# Side-chain changes in a minibinder against a molybdopterin synthase sulfur carrier subunit

The target was the molybdopterin synthase sulfur carrier subunit from Chitinophagaceae, and the starting design was a helical minibinder of 78 residues.

Target sequence: MQSFFRVKGQMMETTILFFGQLTDITGKSSIVFDTTGIQDTDQLKEKLYETYPALRNSKYIIAIDKELIAQAGKIKPGATIAFLPPFSGG

Starting design: SRREDAKQLINLVMFVSPDPELARKIARGLENGGGTEEELEKLFEELVKQAAKVQGMTKRQEETLLDIMKNALKKIFQ

Backbone model:
């Protein structure tokens, strides 16, 4: 009898960097997130809010592969995404 | 346009900077005729250094933030 194996087609993972106070919400400066089926940053945000609800109430802007976006941007395989809050030091 | 790209970068700088005086200096440099790309890159290096100290950034975070700023600047000076 042959062992089961999982066919791993079309899996997509995205590296996400969190800056400033956002790391207090996520507990991490960087995560690898399953973005299979996620096409843009608006969809990414909603999926992240399921795991990190407090992020929904946070102020931030987004960069994809070190390029700032003003509106939702497409997410390609292997992308790196940065969430940039105000860096208030007081 | 360059003017719109400059406004967007100014808004980013004002949004993220831990130092309002440095942010205003960068904003003046981004206006037409205010500064060169090289001068502004040096100011972004200072902004990122200050942010990294205040926020305790990893080296990867610091380098990524600087690259984000530099890439936005290159779009303005194209």
């Amino acid at each position: 009898m042959q062992s089961f194996f999982r066919v791993k087609g079309q899996m997509m993972e995205t590296t996400i960097l969190f800056f400033g106070q956002l790391t207090d919400i996520t507990g991490k400066s960087s995560i690898v997130f399953d973005t299979t089926g996620i096409q843009d940053t608006d969809q990414l945000k909603e999926k992240l809010y399921e795991t990190y609800p407090a992020l929904r109430n946070s102020k931030y802007i987004i960069a994809i592969d070190k390029e700032l976006i003003a509106q939702a941007g497409k997410i390609k395989p292997g992308a790196t995404i940065a969430f940039l809050p105000p860096f208030s030091g007081g | 346009s360059r003017r719109e790209d400059a406004k967007q970068l100014i808004n980013l700088v004002m949004f993220v900077s831990p130092d309002p005086e440095l942010a205003r200096k960068i904003a003046r440099g981004l206006e037409n005729g205010g500064g060169t790309e090289e001068e502004l890159e040096k100011l972004f290096e200072e902004l990122v250094k200050q942010a990294a100290k205040v926020q305790g950034m990893t080296k990867r975070q610091e380098e990524t933030l600087l690259d984000i700023m530099k890439n936005a600047l290159k779009k303005i000076f194209q």

All structures and outcomes here come from a structural model and are plausible but untested predictions.

The binder's helix 4 lay across the target's strand residues Leu17, Phe19, Ala63 and Leu84 and reached the loop bearing Lys66, Glu67 and Leu68. Helix 1 met target Ile61, Leu68, Pro86 and Phe87, and helix 3 and the following loop also touched Phe87. Each step mutated the best design so far, the incumbent, and was compared with it.

## Helix 4 and the target's strands

Step 1 was Val16Ile/Ile68Phe. Binder Val16 had rested on target Phe87, and Ile68 among target Ala63, Lys66, Leu68 and Leu84. Predicted engagement waned sharply, and the model could not place the binder reliably. A ring may be too bulky for position 68, though the mutations were not separated.

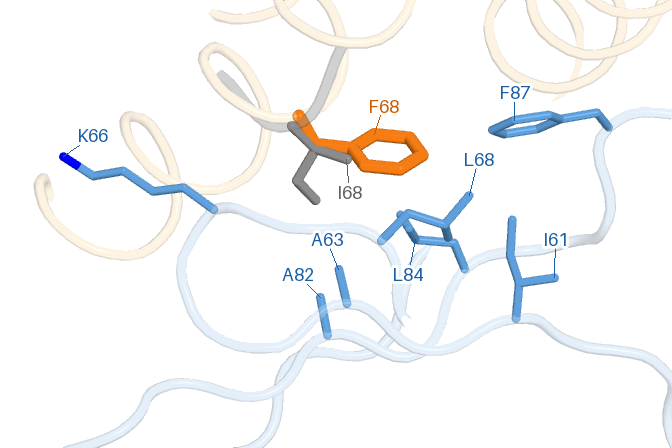
Ile68Phe near target Ala63, Lys66, Leu68 and Leu84, with the old side chain gray, the new one orange and target residues blue. Throughout, dashed lines are the polar contacts of just the one model drawn; the discussion ignores those that don't recur across predictions.

Step 2, Leu65Pro, replaced a helix 4 leucine that lay against target Phe19. Modelled affinity weakened greatly. The binder adopted a different pose, with the proline against target Leu68. Proline lacks a backbone amide hydrogen and probably disturbed the helix.

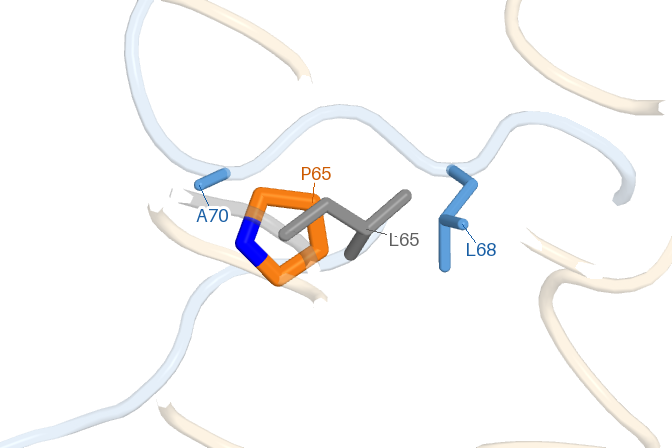
Leu65Pro near target Leu68 and Ala70, with the old binder laid onto the new pose.

Step 3 combined Val16Ile/Arg60Trp/Asp67Lys/Ile68Thr. Besides positions 16 and 68, it altered binder Arg60, on target Leu17, and Asp67, salt-bridged to target Lys66. The variant was expected to bind about as well as the incumbent. Ile16 added a backbone hydrogen bond to target Phe87 and Trp60 reached target Thr15, while the salt bridge vanished and Thr68 kept only target Lys66 and Leu68. The tolerance of Ile16 here pointed to Phe68 as the likelier problem in step 1.

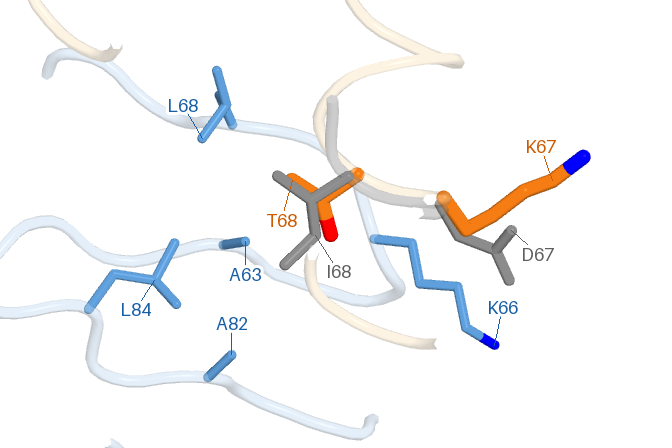
Ile68Thr and Asp67Lys near target Ala63, Lys66, Leu68 and Leu84.

Step 4 was Pro18Ala/Val54Phe/Asp67Tyr/Asn71Ala. Binder Pro18 and Val54 had no lasting contacts, whereas Asp67 paired with target Lys66 and Asn71 hydrogen-bonded to its backbone. The set was a heavy loser for predicted binding. No dependable pose emerged, but removing both polar links to that lysine may have contributed.

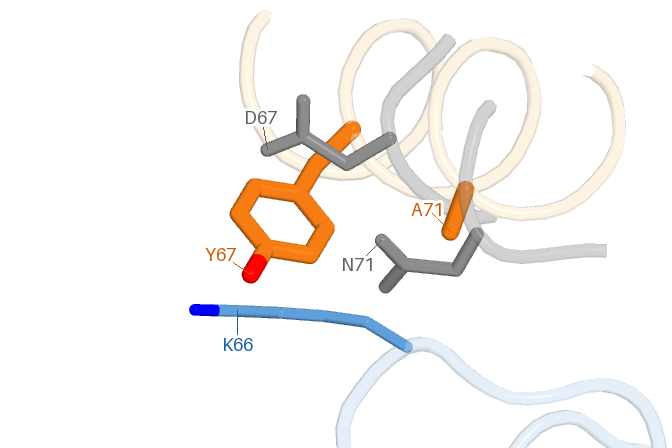
Asp67Tyr and Asn71Ala beside target Lys66.

Step 5, Arg60Glu, reversed the charge of the binder residue lying on target Leu17. Computed binding moved neither up nor down appreciably. Glutamate kept the contact, although binder Leu12 left target Ile61. Position 60 seemed to pack through its side-chain carbons, with charge mattering little.

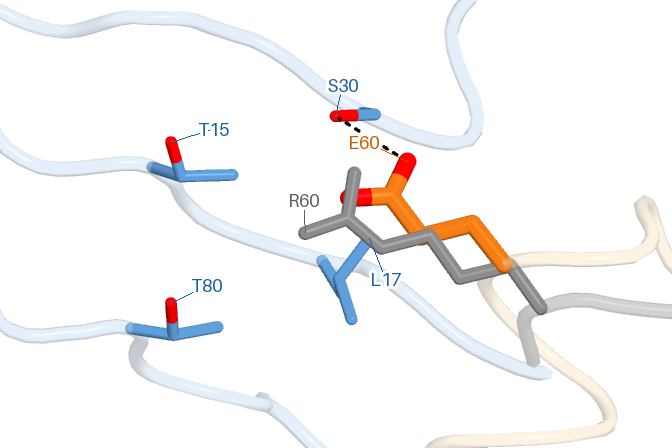
Arg60Glu near target Thr15, Leu17, Ser30 and Thr80.

Step 6 was Val54Tyr/Arg60Trp/Ile68Lys/Asn71Trp. Binder Val54 had lacked stable contacts, Arg60 had touched target Leu17, and Ile68 and Asn71 had met the target's Lys66 loop. Predicted engagement fell steeply, leaving no reliable pose. Since Trp60 had been tolerated, likelier causes included putting a charge against a largely nonpolar patch at position 68 and removing the Asn71 hydrogen bond.

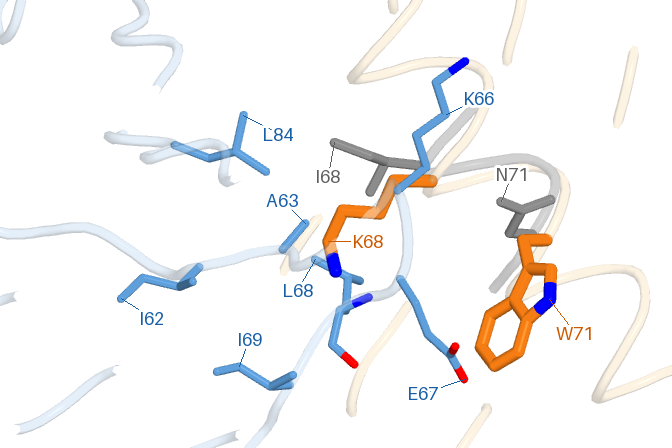
Ile68Lys and Asn71Trp near target Ala63, Lys66, Glu67 and Leu68, with the variant laid onto the earlier design's pose.

Step 7, Pro18Met/Asp67Gln, changed a binder loop residue without lasting contacts and the salt-bridge partner of target Lys66. Modelled affinity stayed about as it was. Met18 remained off the target, Gln67 still touched the lysine, and binder Asn71 gained a hydrogen bond to target Glu67. As in step 3, the salt bridge appeared dispensable.

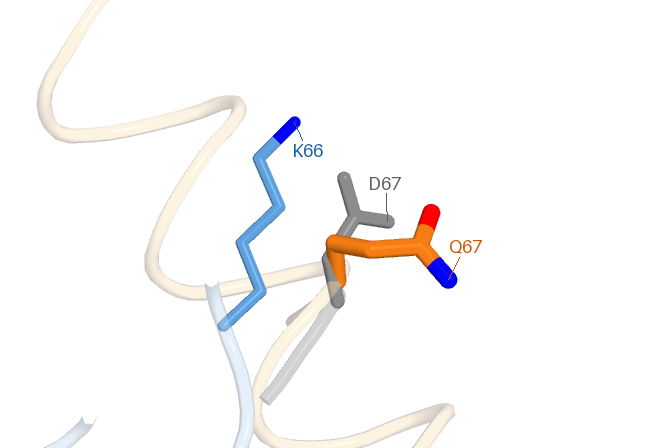
Asp67Gln beside target Lys66.

## Helix 1 and the target's loops

Step 8 was Leu12Ile/Val16Gln/Ala51Phe/Val54His. Binder Leu12 had contacted target Ile61 and Leu68. Val16 had rested on target Phe87, Ala51 had grazed it, and Val54 had no stable partner. The variant was expected to match the incumbent. The pose shifted, bringing Ile12 onto target Pro86 while Gln16 kept Phe87. Neither new helix 3 ring found a lasting contact.

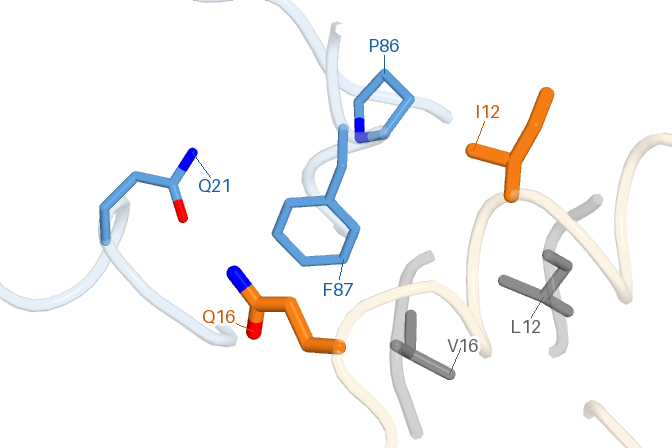
Val16Gln and Leu12Ile near target Gln21, Pro86 and Phe87, with the old binder laid onto the new pose.

Step 9, Phe15Ile/Lys75Tyr, replaced the binder ring on target Ile61 and Pro86 and the lysine salt-bridged to target Glu67. The pair was a loser for predicted binding. Ile15 lay along target Pro85, Pro86 and Phe87, Tyr75 found no partner, and binder Leu12 lost target Ile61 and Leu68. Either looser helix 1 packing or the missing salt bridge could have been responsible.

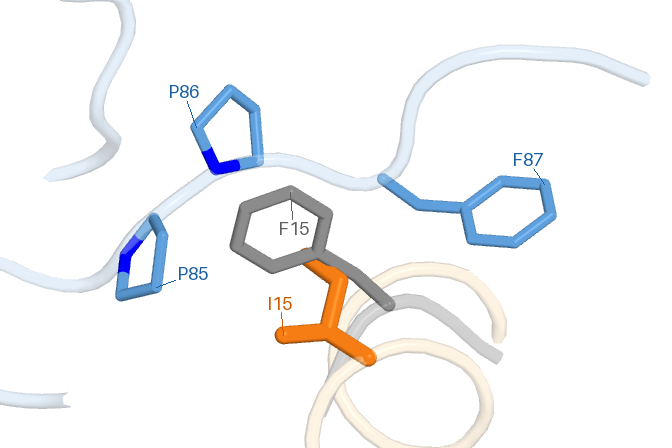
Phe15Ile near target Pro85, Pro86 and Phe87, with the old binder laid onto the new pose.

Step 10, Gln8Leu, altered a helix 1 residue that only brushed target Ala70. Computed binding moved upward, and the variant became the incumbent. Leu8 settled against target Leu68, Ile69 and Ala70, a nonpolar stretch that probably suited it better than an amide. Contact with target Phe87 meanwhile passed from binder Val16, Gln55 and Met57 to Val54.

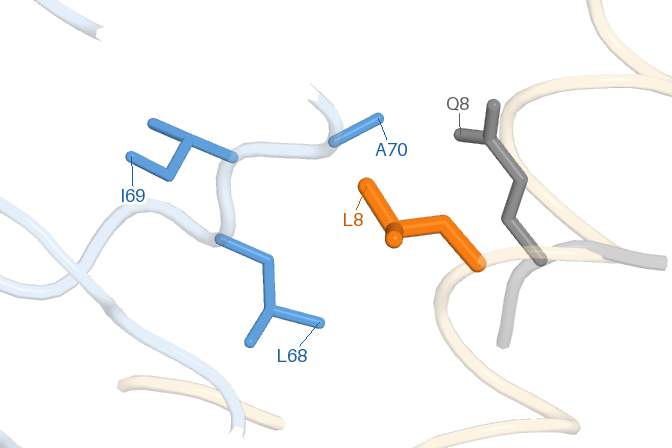
Gln8Leu beside target Leu68, Ile69 and Ala70.

## The nonpolar faces of helices 1 and 4

Step 11 was Ser17Gly/Pro18Asn/Arg60Tyr/Ile68Leu. In the incumbent, binder Ser17 grazed target Phe87 and Pro18 rested on it, Arg60 lay on target Leu17, and Ile68 met target Ala63, Lys66 and Leu68. Predicted engagement dropped markedly. Both loop positions lost the target, Tyr60 added target Thr15, and the new leucine traded target Ala63 for Leu84. Binder Phe15 also lost target Lys59 and Tyr60, perhaps because a more flexible loop held helix 1 less firmly.

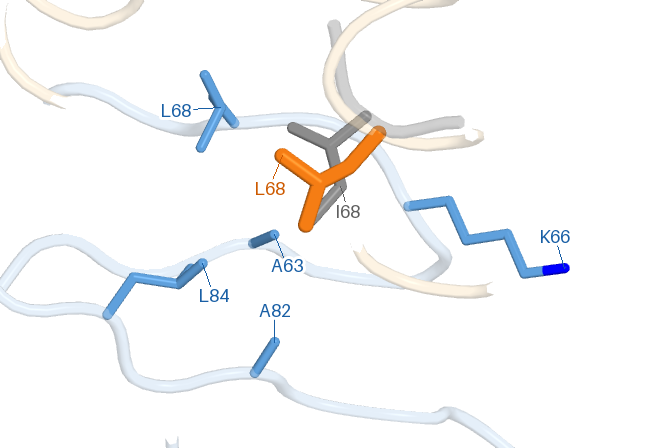
Ile68Leu near target Ala63, Lys66, Leu68 and Leu84.

Step 12 was Leu9Lys/Phe15Leu/Ile68Leu/Ala72Val. Binder Leu9 and Ala72 had skimmed target Leu68, against which Ile68 sat. Phe15 had spanned target Lys59, Tyr60, Ile61, Pro85 and Pro86, with a backbone hydrogen bond to Phe87. Modelled affinity weakened greatly. Leu15 touched only target Pro86, Phe87 and Ser88, and Lys9 made no lasting contact. The broader packing at position 68 evidently did not compensate.

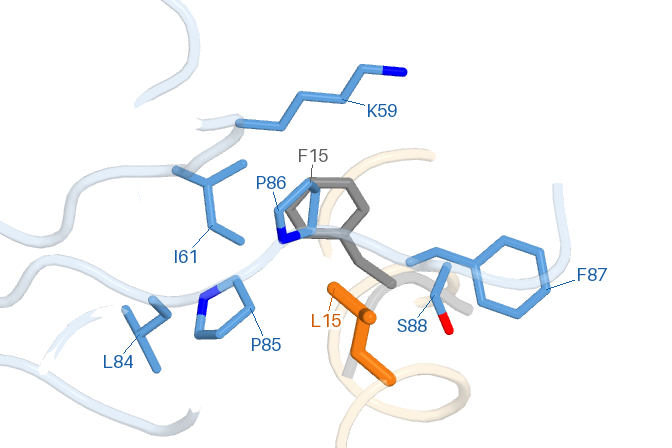
Phe15Leu near target Lys59, Ile61, Pro86, Phe87 and Ser88.

Step 13, Leu8Gln/Phe15His/Gln61Asn/Leu65Ala, changed binder Leu8, on target residues 68–70, and Phe15, in its broad site. It also shortened Gln61, hydrogen-bonded to the target's Phe18 backbone, and Leu65, which grazed target Phe19 and Leu84. The variant was expected to bind far less tightly. Gln8 made only glancing contacts, His15 lay by target Gln21, Pro86 and Phe87, and Asn61 bonded to the target's Ser29 backbone instead. Undoing step 10 probably explained part of the loss.

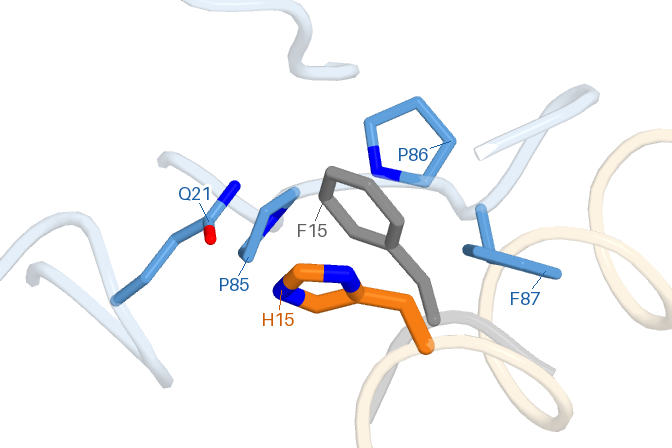
Phe15His near target Gln21, Pro86 and Phe87, with the old binder laid onto the new pose.

## Helices 3 and 4 and the surface around target Phe87

Step 14 was Gln55Asp/Thr64Phe. Binder Gln55 had hydrogen-bonded to the backbone of target Gly20, and Thr64 had touched target Leu17 and Phe19. The pair was a winner for predicted binding and was carried forward. Phe64 stretched across target Leu17, Lys66, Thr80 and Ala82, while Asp55 met target Gly20 and Phe87 and bonded to the Ser88 backbone. The ring plausibly covered surface that threonine could not reach, but neither mutation was tested alone.

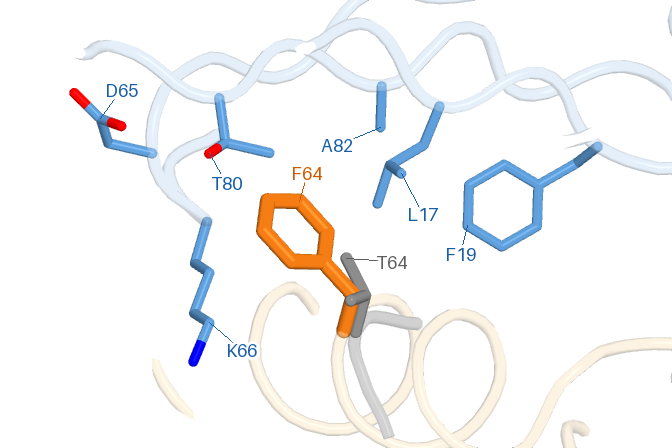
Thr64Phe near target Leu17, Lys66, Thr80 and Ala82.

Step 15, Phe15Met/Met57Tyr, changed the binder ring between target Ile61 and Pro86 and the loop methionine on target Phe19 and Phe87. Computed binding held roughly level. Met15 preserved all the ring's contacts and made a backbone hydrogen bond to target Phe87, while Tyr57 kept only target Phe19. A long, flexible side chain apparently could substitute for the ring.

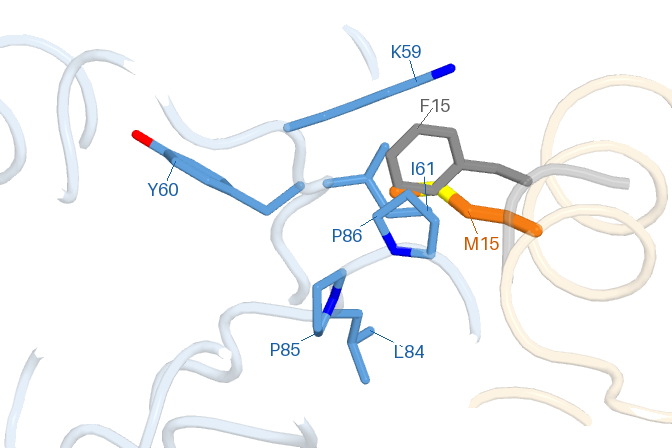
Phe15Met among target Lys59, Tyr60, Ile61, Pro85 and Pro86.

Step 16 was Phe15Met/Ser17Tyr/Val54Ser/Asn71Lys. Alongside Phe15, it changed binder Ser17 and Val54, both lightly touching target Phe87, and Asn71, bonded to the target's Lys66 backbone. Predicted engagement waned sharply. Tyr17 and Ser54 made no lasting contacts, Met15 lost target Lys59 and Tyr60, and Lys71 bonded to the target's Asp65 backbone. Given step 15, methionine alone was an unlikely cause.

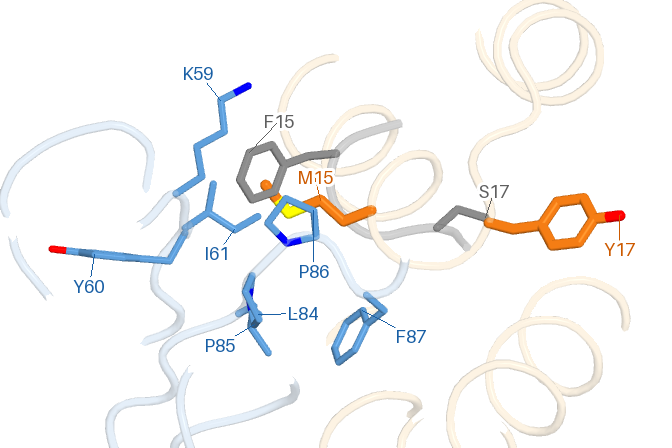
Phe15Met and Ser17Tyr near target Ile61, Pro85, Pro86 and Phe87.

## The target's Ile61–Ala70 segment

Step 17 was Leu8Val/Asn11Leu/Leu65Phe/Asp67Tyr. Binder Leu8 had covered target residues 68–70, Asn11 had brushed target Ile61, Leu65 had met target Leu84 and Phe87, and Asp67 had paired with target Lys66. Modelled affinity fell greatly. Val8 and Leu11 had no stable contacts, Phe65 kept the same partners, and Tyr67 gave up the salt bridge. Valine was probably too short to do the work of Leu8, though the other mutations may have contributed.

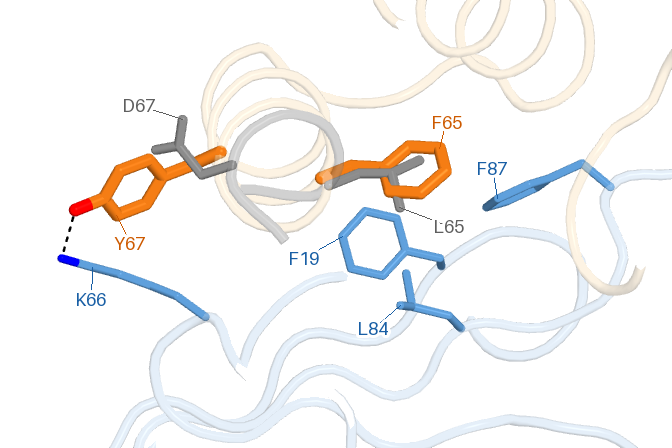
Leu65Phe and Asp67Tyr near target Phe19, Lys66, Leu84 and Phe87.

Step 18 was Asn11Lys/Val16Thr/Asp55Glu/Ile68Thr. Binder Asn11 had brushed target Ile61, Val16 and Asp55 had met target Phe87 with backbone hydrogen bonds to it and Ser88 respectively, and Ile68 had touched target Ala63, Lys66 and Leu68. The variant was expected to bind more tightly and became the incumbent. Lys11 lay on target Ile61, while Thr16 and Glu55 kept Phe87 without those bonds. Thr68 lost target Ala63 and binder Phe64 gained it, so the smaller residue may have made room for the ring. No single mutation could be credited.

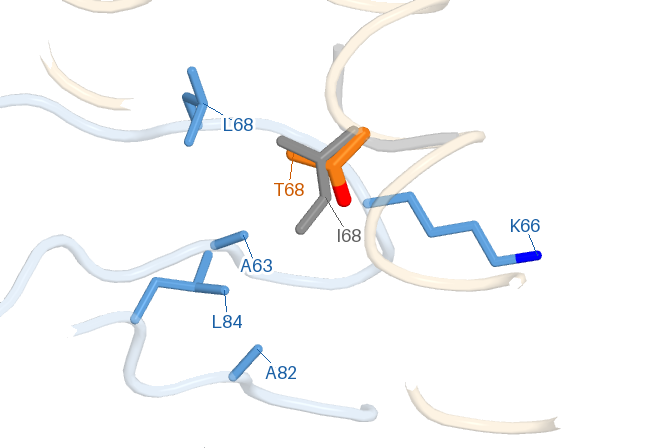
Ile68Thr near target Ala63, Lys66, Leu68 and Leu84.

Step 19, Leu9Val, shortened a binder residue at the fringe of target Leu68. It was neutral for predicted binding and was not kept. Val9 made firmer contact with that leucine, apparently to little effect.

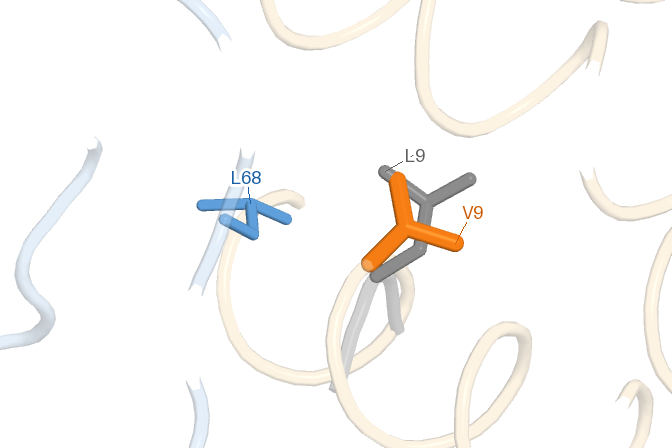
Leu9Val beside target Leu68.

## The complete interface

The best design came from step 18 and differed from the start by Gln8Leu/Asn11Lys/Val16Thr/Gln55Glu/Thr64Phe/Ile68Thr. It had a confidently modelled interface and was predicted to bind far better than the starting design.

Final design: SRREDAKLLIKLVMFTSPDPELARKIARGLENGGGTEEELEKLFEELVKQAAKVEGMTKRQEEFLLDTMKNALKKIFQ

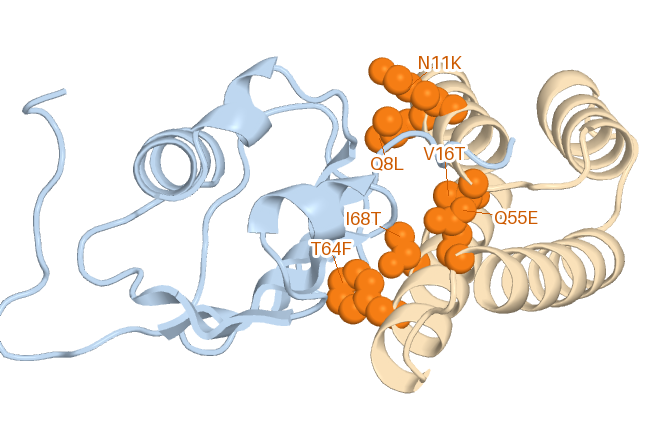
The whole final complex, with the target pale blue, the binder pale orange and side chains that differ from the start as orange spheres.

On helix 1, the predictions favored leucine at position 8, against target Leu68, Ile69 and Ala70, the only gain traced to one mutation. Leu12 and Lys11 extended this face over target Leu84 and Ile61. Position 15 suited phenylalanine, or possibly methionine, reaching from target Lys59 and Ile61 to Pro86. Isoleucine, leucine and histidine there lost that span in designs that fared worse.

On helix 4, the predictions favored an aromatic ring at position 64, across target Leu17, Thr80 and Ala82, together with a compact, branched threonine at 68. They also favored keeping binder Gln61 and Asn71, which hydrogen-bonded to the target backbone, and Leu65, on target Phe19. Binder Thr16, Glu55 and Met57 surrounded target Phe87, while position 60 tolerated either charge.

The changes to avoid were proline at binder position 65 and, less certainly because they came only in combinations, valine at 8, tyrosine at 67, phenylalanine, leucine or lysine at 68, and replacement of Asn71.